The starting design is a 65-residue minibinder modelled against the membrane-bound lysozyme inhibitor of c-type lysozyme from Wenxinia marina. Every structure and effect described here is a prediction from a model, and none has been checked by experiment.

Target sequence: MMPRIMVTGAACLAATAAAADADMRRIDYTCDRGALIEAAYFDVDGEPEAVALTLEGRLIGLFAENTGAQVRYGWPSDGSNYVWLIEGGAAQLLWSNGAEQSESVLLQECLPE

Starting design: QISKKEVIKILKKLEKKLEGSKYSKAAEYLFEFAEAFEEYDYKEIKFLEKVLEKLIEKAEKNEKK

Predicted structure:
């Protein structure tokens, strides 16, 4: 008699994104050198819309920019502004210089607490 | 020189336009987040206004569907 091996069916995880209205999420980050950023994300219909960052008691408000696989938040202007960039669960705070079309890293390795 | 009280009054007007919409909780949170700050400059006020106006715009489009 051959042993019978039962194949366990893979449970299909139906992770349905809620048919989301506008949502808000708060994530606290610790960056390099121990810098702290509190981020409040605002999603509309399941899509990134804006983020409000608190850094050193200041509000830095940025809008989502649709840039493919990464999530990027900036300010719609020709000038210089902060950028909040999220890649693979880690974030960076950048300074975008519109005149030079360059970006400098201000804080990096920002990880959720 | 715009006082925090006047800024909050302006933002509350915008938030009230979202009452009863599917965006009302997001607007309420944004308003509560804004009240936590002790000082505002012009750009921070503009950010808050733009977010609320964006939500109002989307709410109005959804009502017309």
């Amino acid at each position: 008699m051959m042993p019978r091996i039962m194949v366990t069916g893979a449970a299909c995880l139906a992770a349905t994104a809620a048919a989301a209205d506008a949502d808000m999420r708060r994530i606290d980050y610790t960056c390099d050198r121990g810098a702290l950023i509190e981020a409040a994300y605002f999603d509309v219909d399941g899509e990134p819309e804006a983020v409000a960052l608190t850094l050193e008691g200041r509000l830095i408000g940025l809008f989502a920019e649709n840039t493919g696989a990464q999530v990027r938040y900036g300010w719609p202007s020709d000038g210089s502004n902060y950028v909040w960039l999220i890649e693979g669960g880690a974030a960076q705070l950048l300074w975008s210089n519109g005149a030079e079309q360059s970006e400098s890293v201000l804080l990096q390795e920002c990880l959720p607490e | 020189q715009i006082s925090k009280k006047e800024v909050i009054k302006i933002l509350k007007k915008l938030e009230k336009k979202l009452e009863g919409s599917k965006y009302s909780k997001a607007a309420e949170y944004l308003f509560e987040f804004a009240e936590a700050f002790e000082e505002y400059d012009y750009k921070e006020i503009k950010f808050l206004e733009k977010v609320l106006e964006k939500l109002i715009e989307k709410a109005e489009k959804n009502e017309k569907k």

The binder lays its second and third helices across a face of the target made mostly of β-strands. From helix 2, Y29, L30 and F33 cover the target's M24, F42, A40, A52 and L59. From helix 3, F47 spreads over the target's A50, A52, G61, L62, F63 and W75. The loop residues K22 and Y23 meet the target's D21 and A22 at one edge of the site.

Each trial mutates the best design so far, called the reference, and is compared with it. Residues belong to the binder unless identified as the target's.

## Trial 1: F47T and L55I

F47 has the broadest footprint in the interface, while L55 only grazes the target's A22 and V44. With F47T and L55I together, predicted affinity falls sharply, and the model cannot place the binder with confidence. Threonine is too small to cover the surface beneath a phenyl ring, so F47T is the likelier cause, although L55I may contribute.

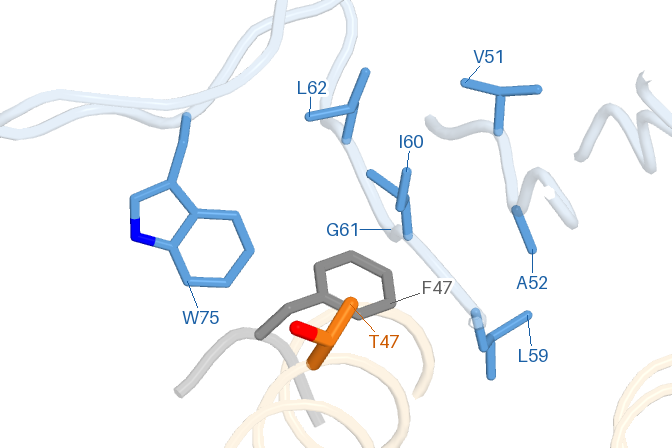
F47T near the target's A52, G61, L62 and W75, with the old side chain in gray, the new one in orange and target residues in blue. The close-ups each come from a single predicted structure, whose polar contacts are dashed; a bond that most other predictions lack is treated as absent in the text.

## Trial 2: K25E and V51A

K25 makes no lasting contact with the target, and V51 rests against the target's F63. The pair K25E and V51A is disfavored by the calculation, which finds no reliable binding pose. Trimming valine to alanine plausibly leaves a gap in the nonpolar packing, but the charge reversal is not tested separately.

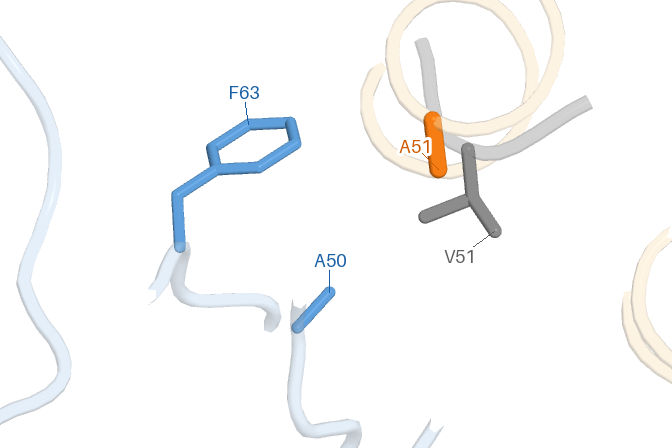
V51A beside the target's A50 and F63.

## Trial 3: K25I and K54R

K25I replaces the same free lysine, and K54R changes one that lies against the target's E49. Predicted affinity is essentially unchanged, so the starting design remains the reference. I25 stays clear of the target, while R54 forms a salt bridge with the target's E49 and reaches its F63. An added ion pair need not pay, perhaps because both charges are already well solvated.

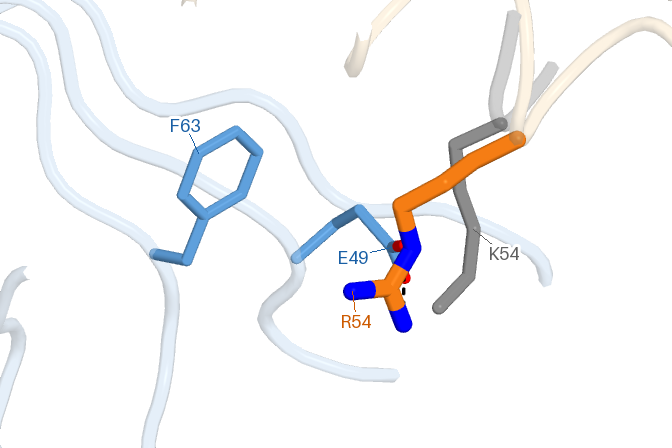
K54R with the target's E49 and F63.

## Trial 4: K22R, L30G and F37Y

K22 touches the target's D21, L30 its F42, and F37 its T54 and L59. The variant carrying K22R, L30G and F37Y comes out behind in the prediction and has no dependable pose. L30G is a natural suspect, since glycine removes a hydrophobic side chain and tends to destabilize helices, but the three effects cannot be separated.

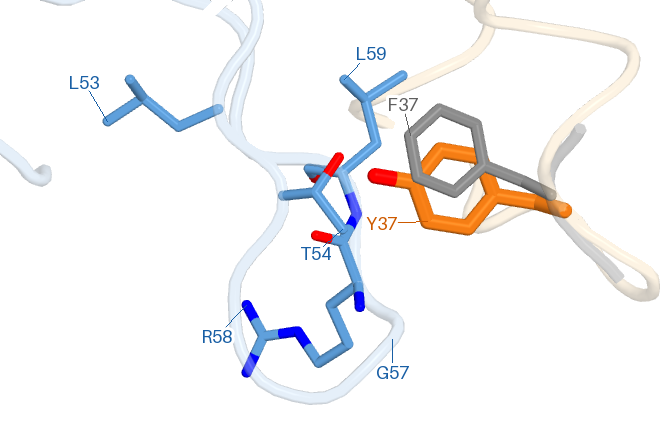
F37Y near the target's T54, G57, R58 and L59, with the variant overlaid on the earlier design's pose.

## Trial 5: K43G and K50M

K43 lies on the target's W75 and hydrogen-bonds to its N81, and K50 leans on its F63. The calculation rates K43G with K50M about level with the reference, and neither is kept. G43 loses the hydrogen bond and scarcely reaches the tryptophan, while M50 preserves the contact with the phenylalanine. Either the K43 contacts are worth little or methionine makes up for them.

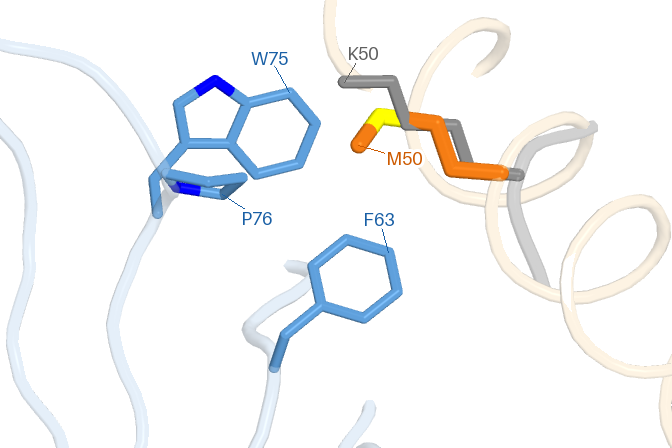
K50M near the target's F63, W75 and P76.

## Trial 6: L30M

L30M exchanges the leucine on the target's F42 for a more flexible side chain of similar volume. The prediction hardly moves, and leucine stays. M30 packs on the same ring, though K22 and Y23 lose their packing against the target's D21 and A22. This position appears to accept either medium-sized hydrophobic residue.

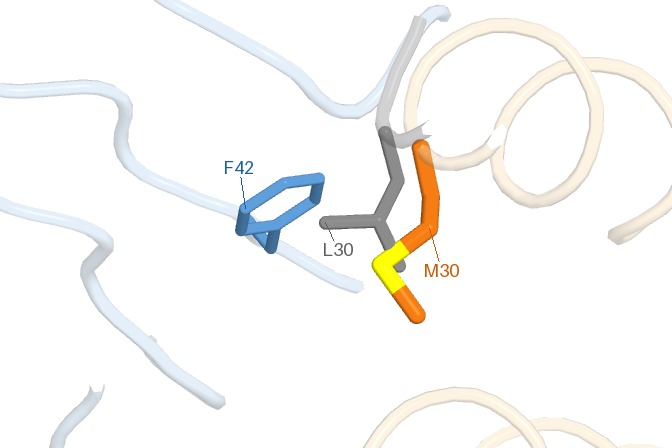
L30M against the target's F42.

## Trial 7: K43Q

K43Q puts a neutral amide in place of the lysine that contacts the target's W75 and N81. Predicted affinity rises, and the variant becomes the reference. Q43 retains both the packing and the hydrogen bond, while F33 slips off the target's A40. The contacts do not explain the gain. One possibility is that glutamine does the same job as lysine at a lower cost in desolvation.

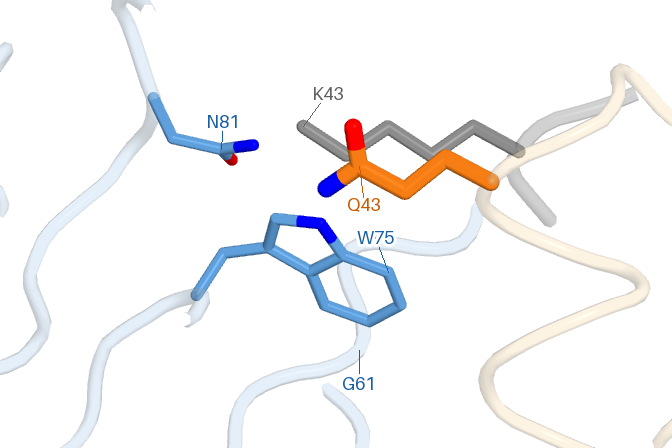
K43Q among the target's G61, W75 and N81.

## Trial 8: F33Y, K54N and L55M

In the new reference, F33 packs on the target's A52 and L59, K54 meets its E49, and L55 brushes its A22 and V44. Combining F33Y, K54N and L55M makes no clear difference to predicted affinity, and none is retained. Y33 hydrogen-bonds to the target's T54 and trades its L59 for M24 and A40. N54 hydrogen-bonds to the target's E49, and M55 makes no steady contact. Gains may be offset by losses, which include a salt bridge from K58 to the target's D45.

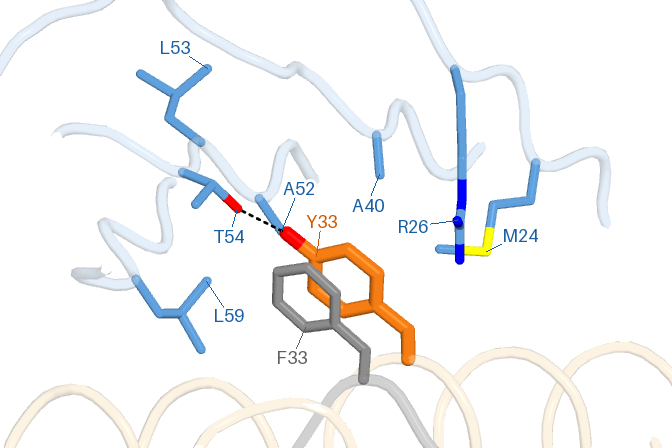
F33Y surrounded by the target's M24, A40, A52, T54 and L59.

## Trial 9: A26S and F33K

A26 makes glancing contact with the target's A22 and F42, and F33 covers its A52 and L59. A26S with F33K is favored by the calculation, and both are carried forward.

S26 hydrogen-bonds to the side chain and backbone of the target's D23 and packs on its F42. K33 forms a salt bridge with the target's E38 and a hydrogen bond with its T54, and Y29 gains a hydrogen bond to that same glutamate. Both substitutions seem to find polar partners bordering the hydrophobic patch, though neither can be credited alone.

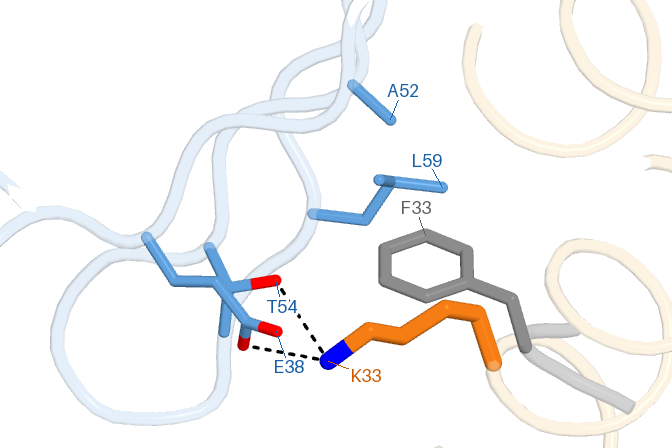
F33K with the target's E38, A52, T54 and L59.

## Trial 10: K22F, K25R and S26P

K22 and K25 now lie only loosely against the target's D23, to which S26 is hydrogen-bonded. K22F, K25R and S26P together put the design far behind in the prediction. F22 packs on the target's A22, R25 remains peripheral, and P26 touches the target's D23, M24 and F42 without making the serine's hydrogen bonds. Y29 and K33 each lose a hydrogen bond too. Proline, which has no backbone NH, may disturb the seating of helix 2.

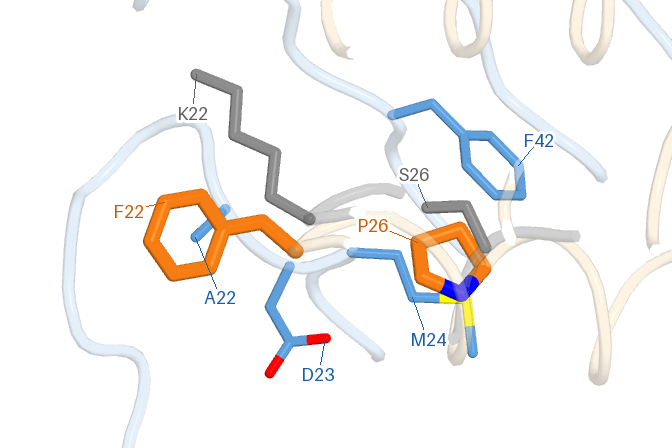
S26P and K22F near the target's A22, D23, M24 and F42.

## Trial 11: K25E, K54R and K58F

K25 skims the target's D23 and M24, K54 rests on its E49, and K58 packs on its V44 while pairing with its D45. With K25E, K54R and K58F, predicted affinity holds about steady, and the reference stands. E25 has no regular partner, R54 bridges to the target's E49, and F58 covers the target's A20, D21, A22 and V44. K22 and Y23 gain polar contacts, but S26 and Y29 leave the target's F42, so the changes may cancel.

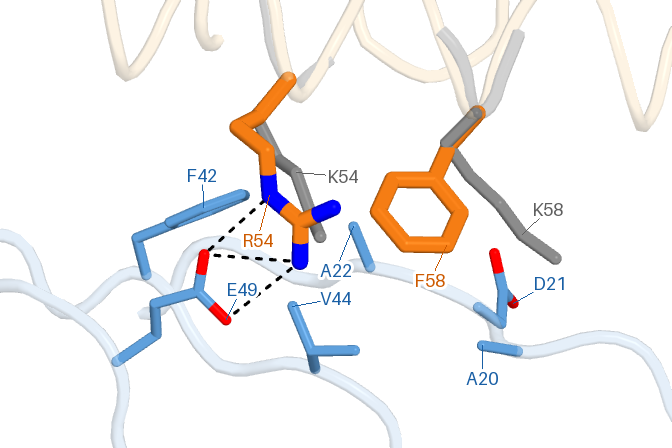
K58F and K54R near the target's A20, A22, V44 and E49, with the old binder overlaid on the new pose.

## Trial 12: L55E

L55E introduces a carboxylate where leucine makes only marginal contact with the target's V44. Predicted affinity falls steeply, and no convincing pose remains. So slight a contact cannot account for the loss. Since methionine was tolerated in trial 8, the position probably needs to be nonpolar, perhaps to support the binder's own fold or to keep charge away from this acidic region of the target.

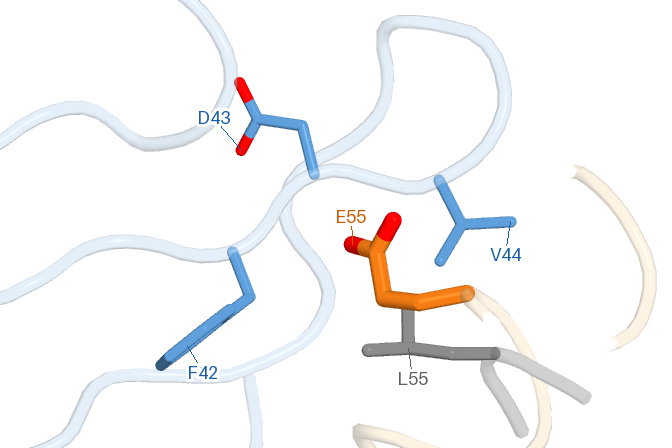
L55E near the target's F42, D43 and V44.

## Trial 13: S24D, K46Y and K58I

S24 is barely within reach of the target's D23, K46 lies on its W75, and K58 contacts its V44 and D45. The combination of S24D, K46Y and K58I comes out ahead in the prediction and becomes the reference.

D24 makes no steady contact. Y46 packs on the target's F63 and W75, while F47 loses touch with that tryptophan. I58 gives up the salt bridge but covers the target's A20, D21 and V44. K22 now pairs with the target's D21, and Y23 hydrogen-bonds to that aspartate and the backbone of the target's A22. Similar changes at this edge brought no net gain in trial 11, which hints that the aromatic packing of Y46 matters without proving it.

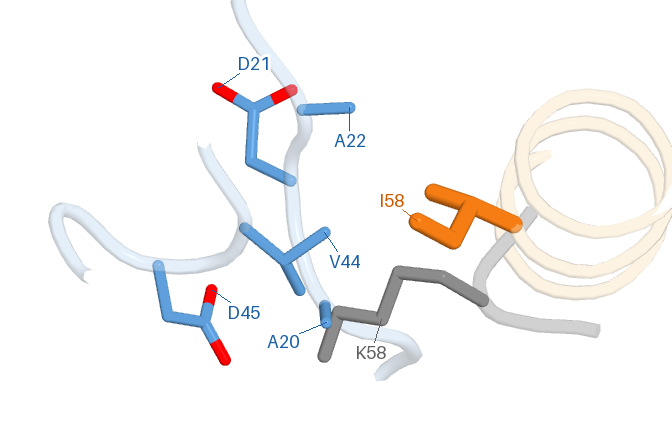
K58I among the target's A20, D21, A22, V44 and D45.

## Trial 14: K22R

K22R replaces the lysine now salt-bridged to the target's D21. The calculation shows no real preference, so lysine is kept. R22 makes the same bridge, suggesting that either positive side chain serves.

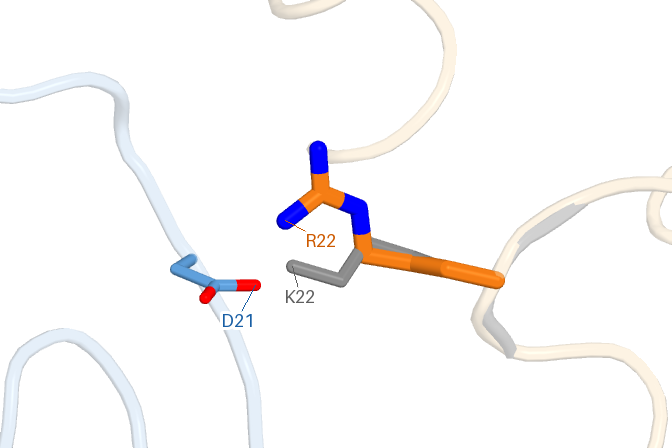
K22R beside the target's D21.

## Trial 15: Y23E, L30W and K54H

Y23 engages the target's D21 and A22, L30 packs on its F42, and K54 now rests on its V44. Y23E, L30W and K54H are together strongly disfavored by the calculation, leaving the pose uncertain. Glutamate would put a negative charge near the target's D21, and tryptophan may be too bulky for a site that accepts leucine or methionine. The share due to each mutation is unknown.

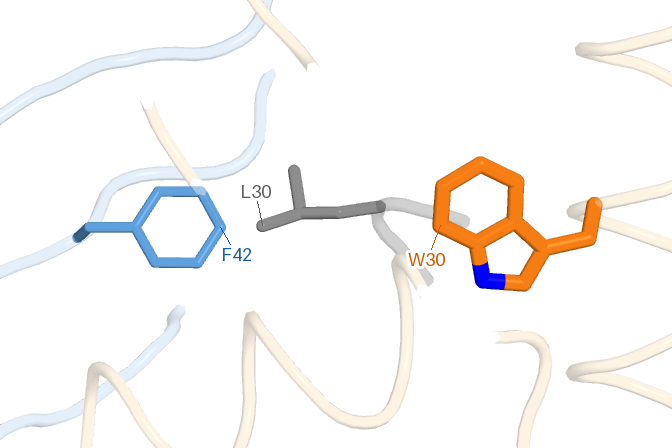
L30W by the target's F42, with the variant overlaid on the earlier design's pose.

## Trial 16: Y29W, K33E and K61L

Y29 spans the target's M24, R26, E38 and A40, hydrogen-bonding to the glutamate. K33 pairs with that same glutamate and hydrogen-bonds to the target's T54, and K61 grazes the target's A19. Under Y29W, K33E and K61L, predicted affinity falls. W29 still packs broadly but loses the hydrogen bond, and L61 has no steady contact. E33 keeps the bond to the target's T54 but sits close to its E38. Turning attraction into repulsion there is a likely part of the cost.

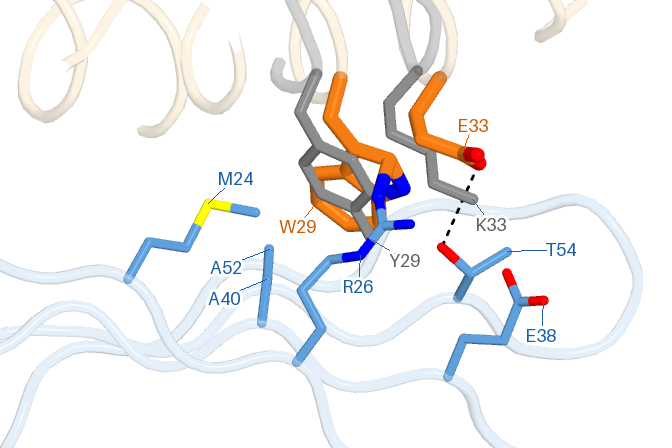
Y29W and K33E near the target's M24, R26, E38, A40 and T54.

## Trial 17: Y23V

Y23V alters only the tyrosine that hydrogen-bonds to the target's D21 and both packs on and hydrogen-bonds to its A22. The variant comes out well behind in the prediction. V23 makes neither hydrogen bond and hardly reaches the alanine. With no other mutation present, the large loss traces to this position, where the tyrosine's length and hydroxyl probably secure the edge of the interface.

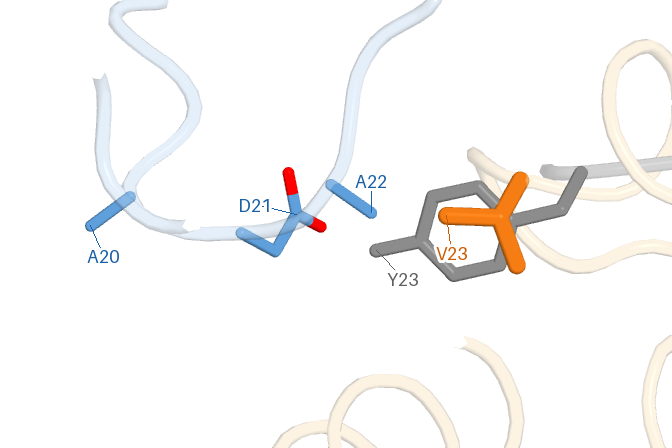
Y23V near the target's A20, D21 and A22.

## Trial 18: K25E, F37M and K54R

K25 has no steady partner, F37 lies across the target's G57, R58 and L59, and K54 touches its V44. The calculation favors K25E, F37M and K54R together, and all three are kept. E25 brushes the target's M24, M37 packs on its L59 alone, and R54 adds a salt bridge to its E49. K25E and K54R brought no net gain in trial 11, so F37M may be responsible, but the background differs and the methionine's smaller footprint offers no obvious explanation.

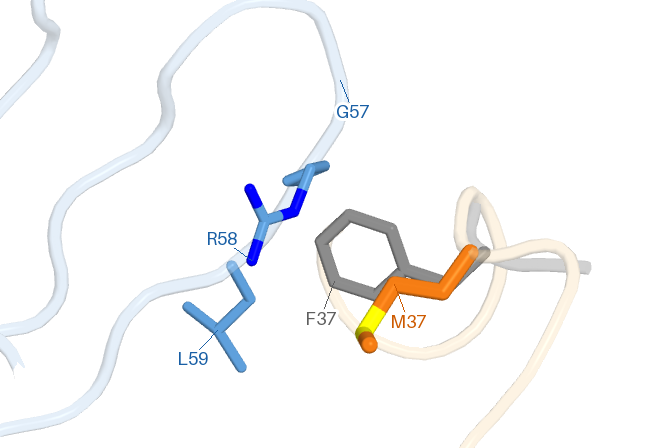
F37M beside the target's G57, R58 and L59.

## The final design

The design from trial 18 is the best overall, with a confidently modelled interface and a predicted affinity far above that of the start. It carries S24D, K25E, A26S, F33K, F37M, K43Q, K46Y, K54R and K58I.

Final sequence: QISKKEVIKILKKLEKKLEGSKYDESAEYLFEKAEAMEEYDYQEIYFLEKVLERLIEIAEKNEKK

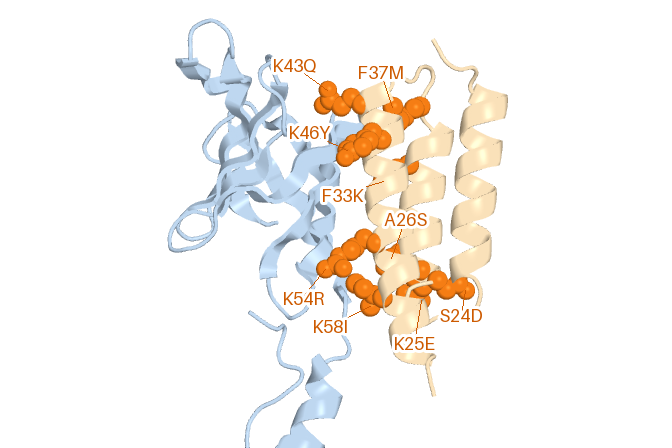
The final complex, with the target in pale blue, the binder in pale orange and side chains that differ from the start as orange spheres.

## What the target asks of a binder

The predictions favor a hydrophobic center. F47 covers the target's strands from A50 to F63, a medium-sized leucine or methionine at position 30 meets the target's F42, and V51 packs alongside. L48 and M37 cover the target's L59. Tyrosine at position 46 suits the target's F63 and W75, and isoleucine at 58 suits its A20 and V44, although these two were introduced together.

Around this center, the predictions favor matched polar groups. The best evidence, from single mutations, supports tyrosine at 23 beside the target's D21 and A22, and glutamine at 43 beside its W75 and N81. Positive side chains at 22, 33 and 54 complement the target's D21, E38 and E49, though a salt bridge alone does not guarantee a predicted gain.

The clearest changes to avoid are valine at 23 and glutamate at 55. Evidence from combined mutations also argues against shrinking F47 or V51, glycine or tryptophan at 30, proline at 26, and a negative charge at 33 facing the target's E38.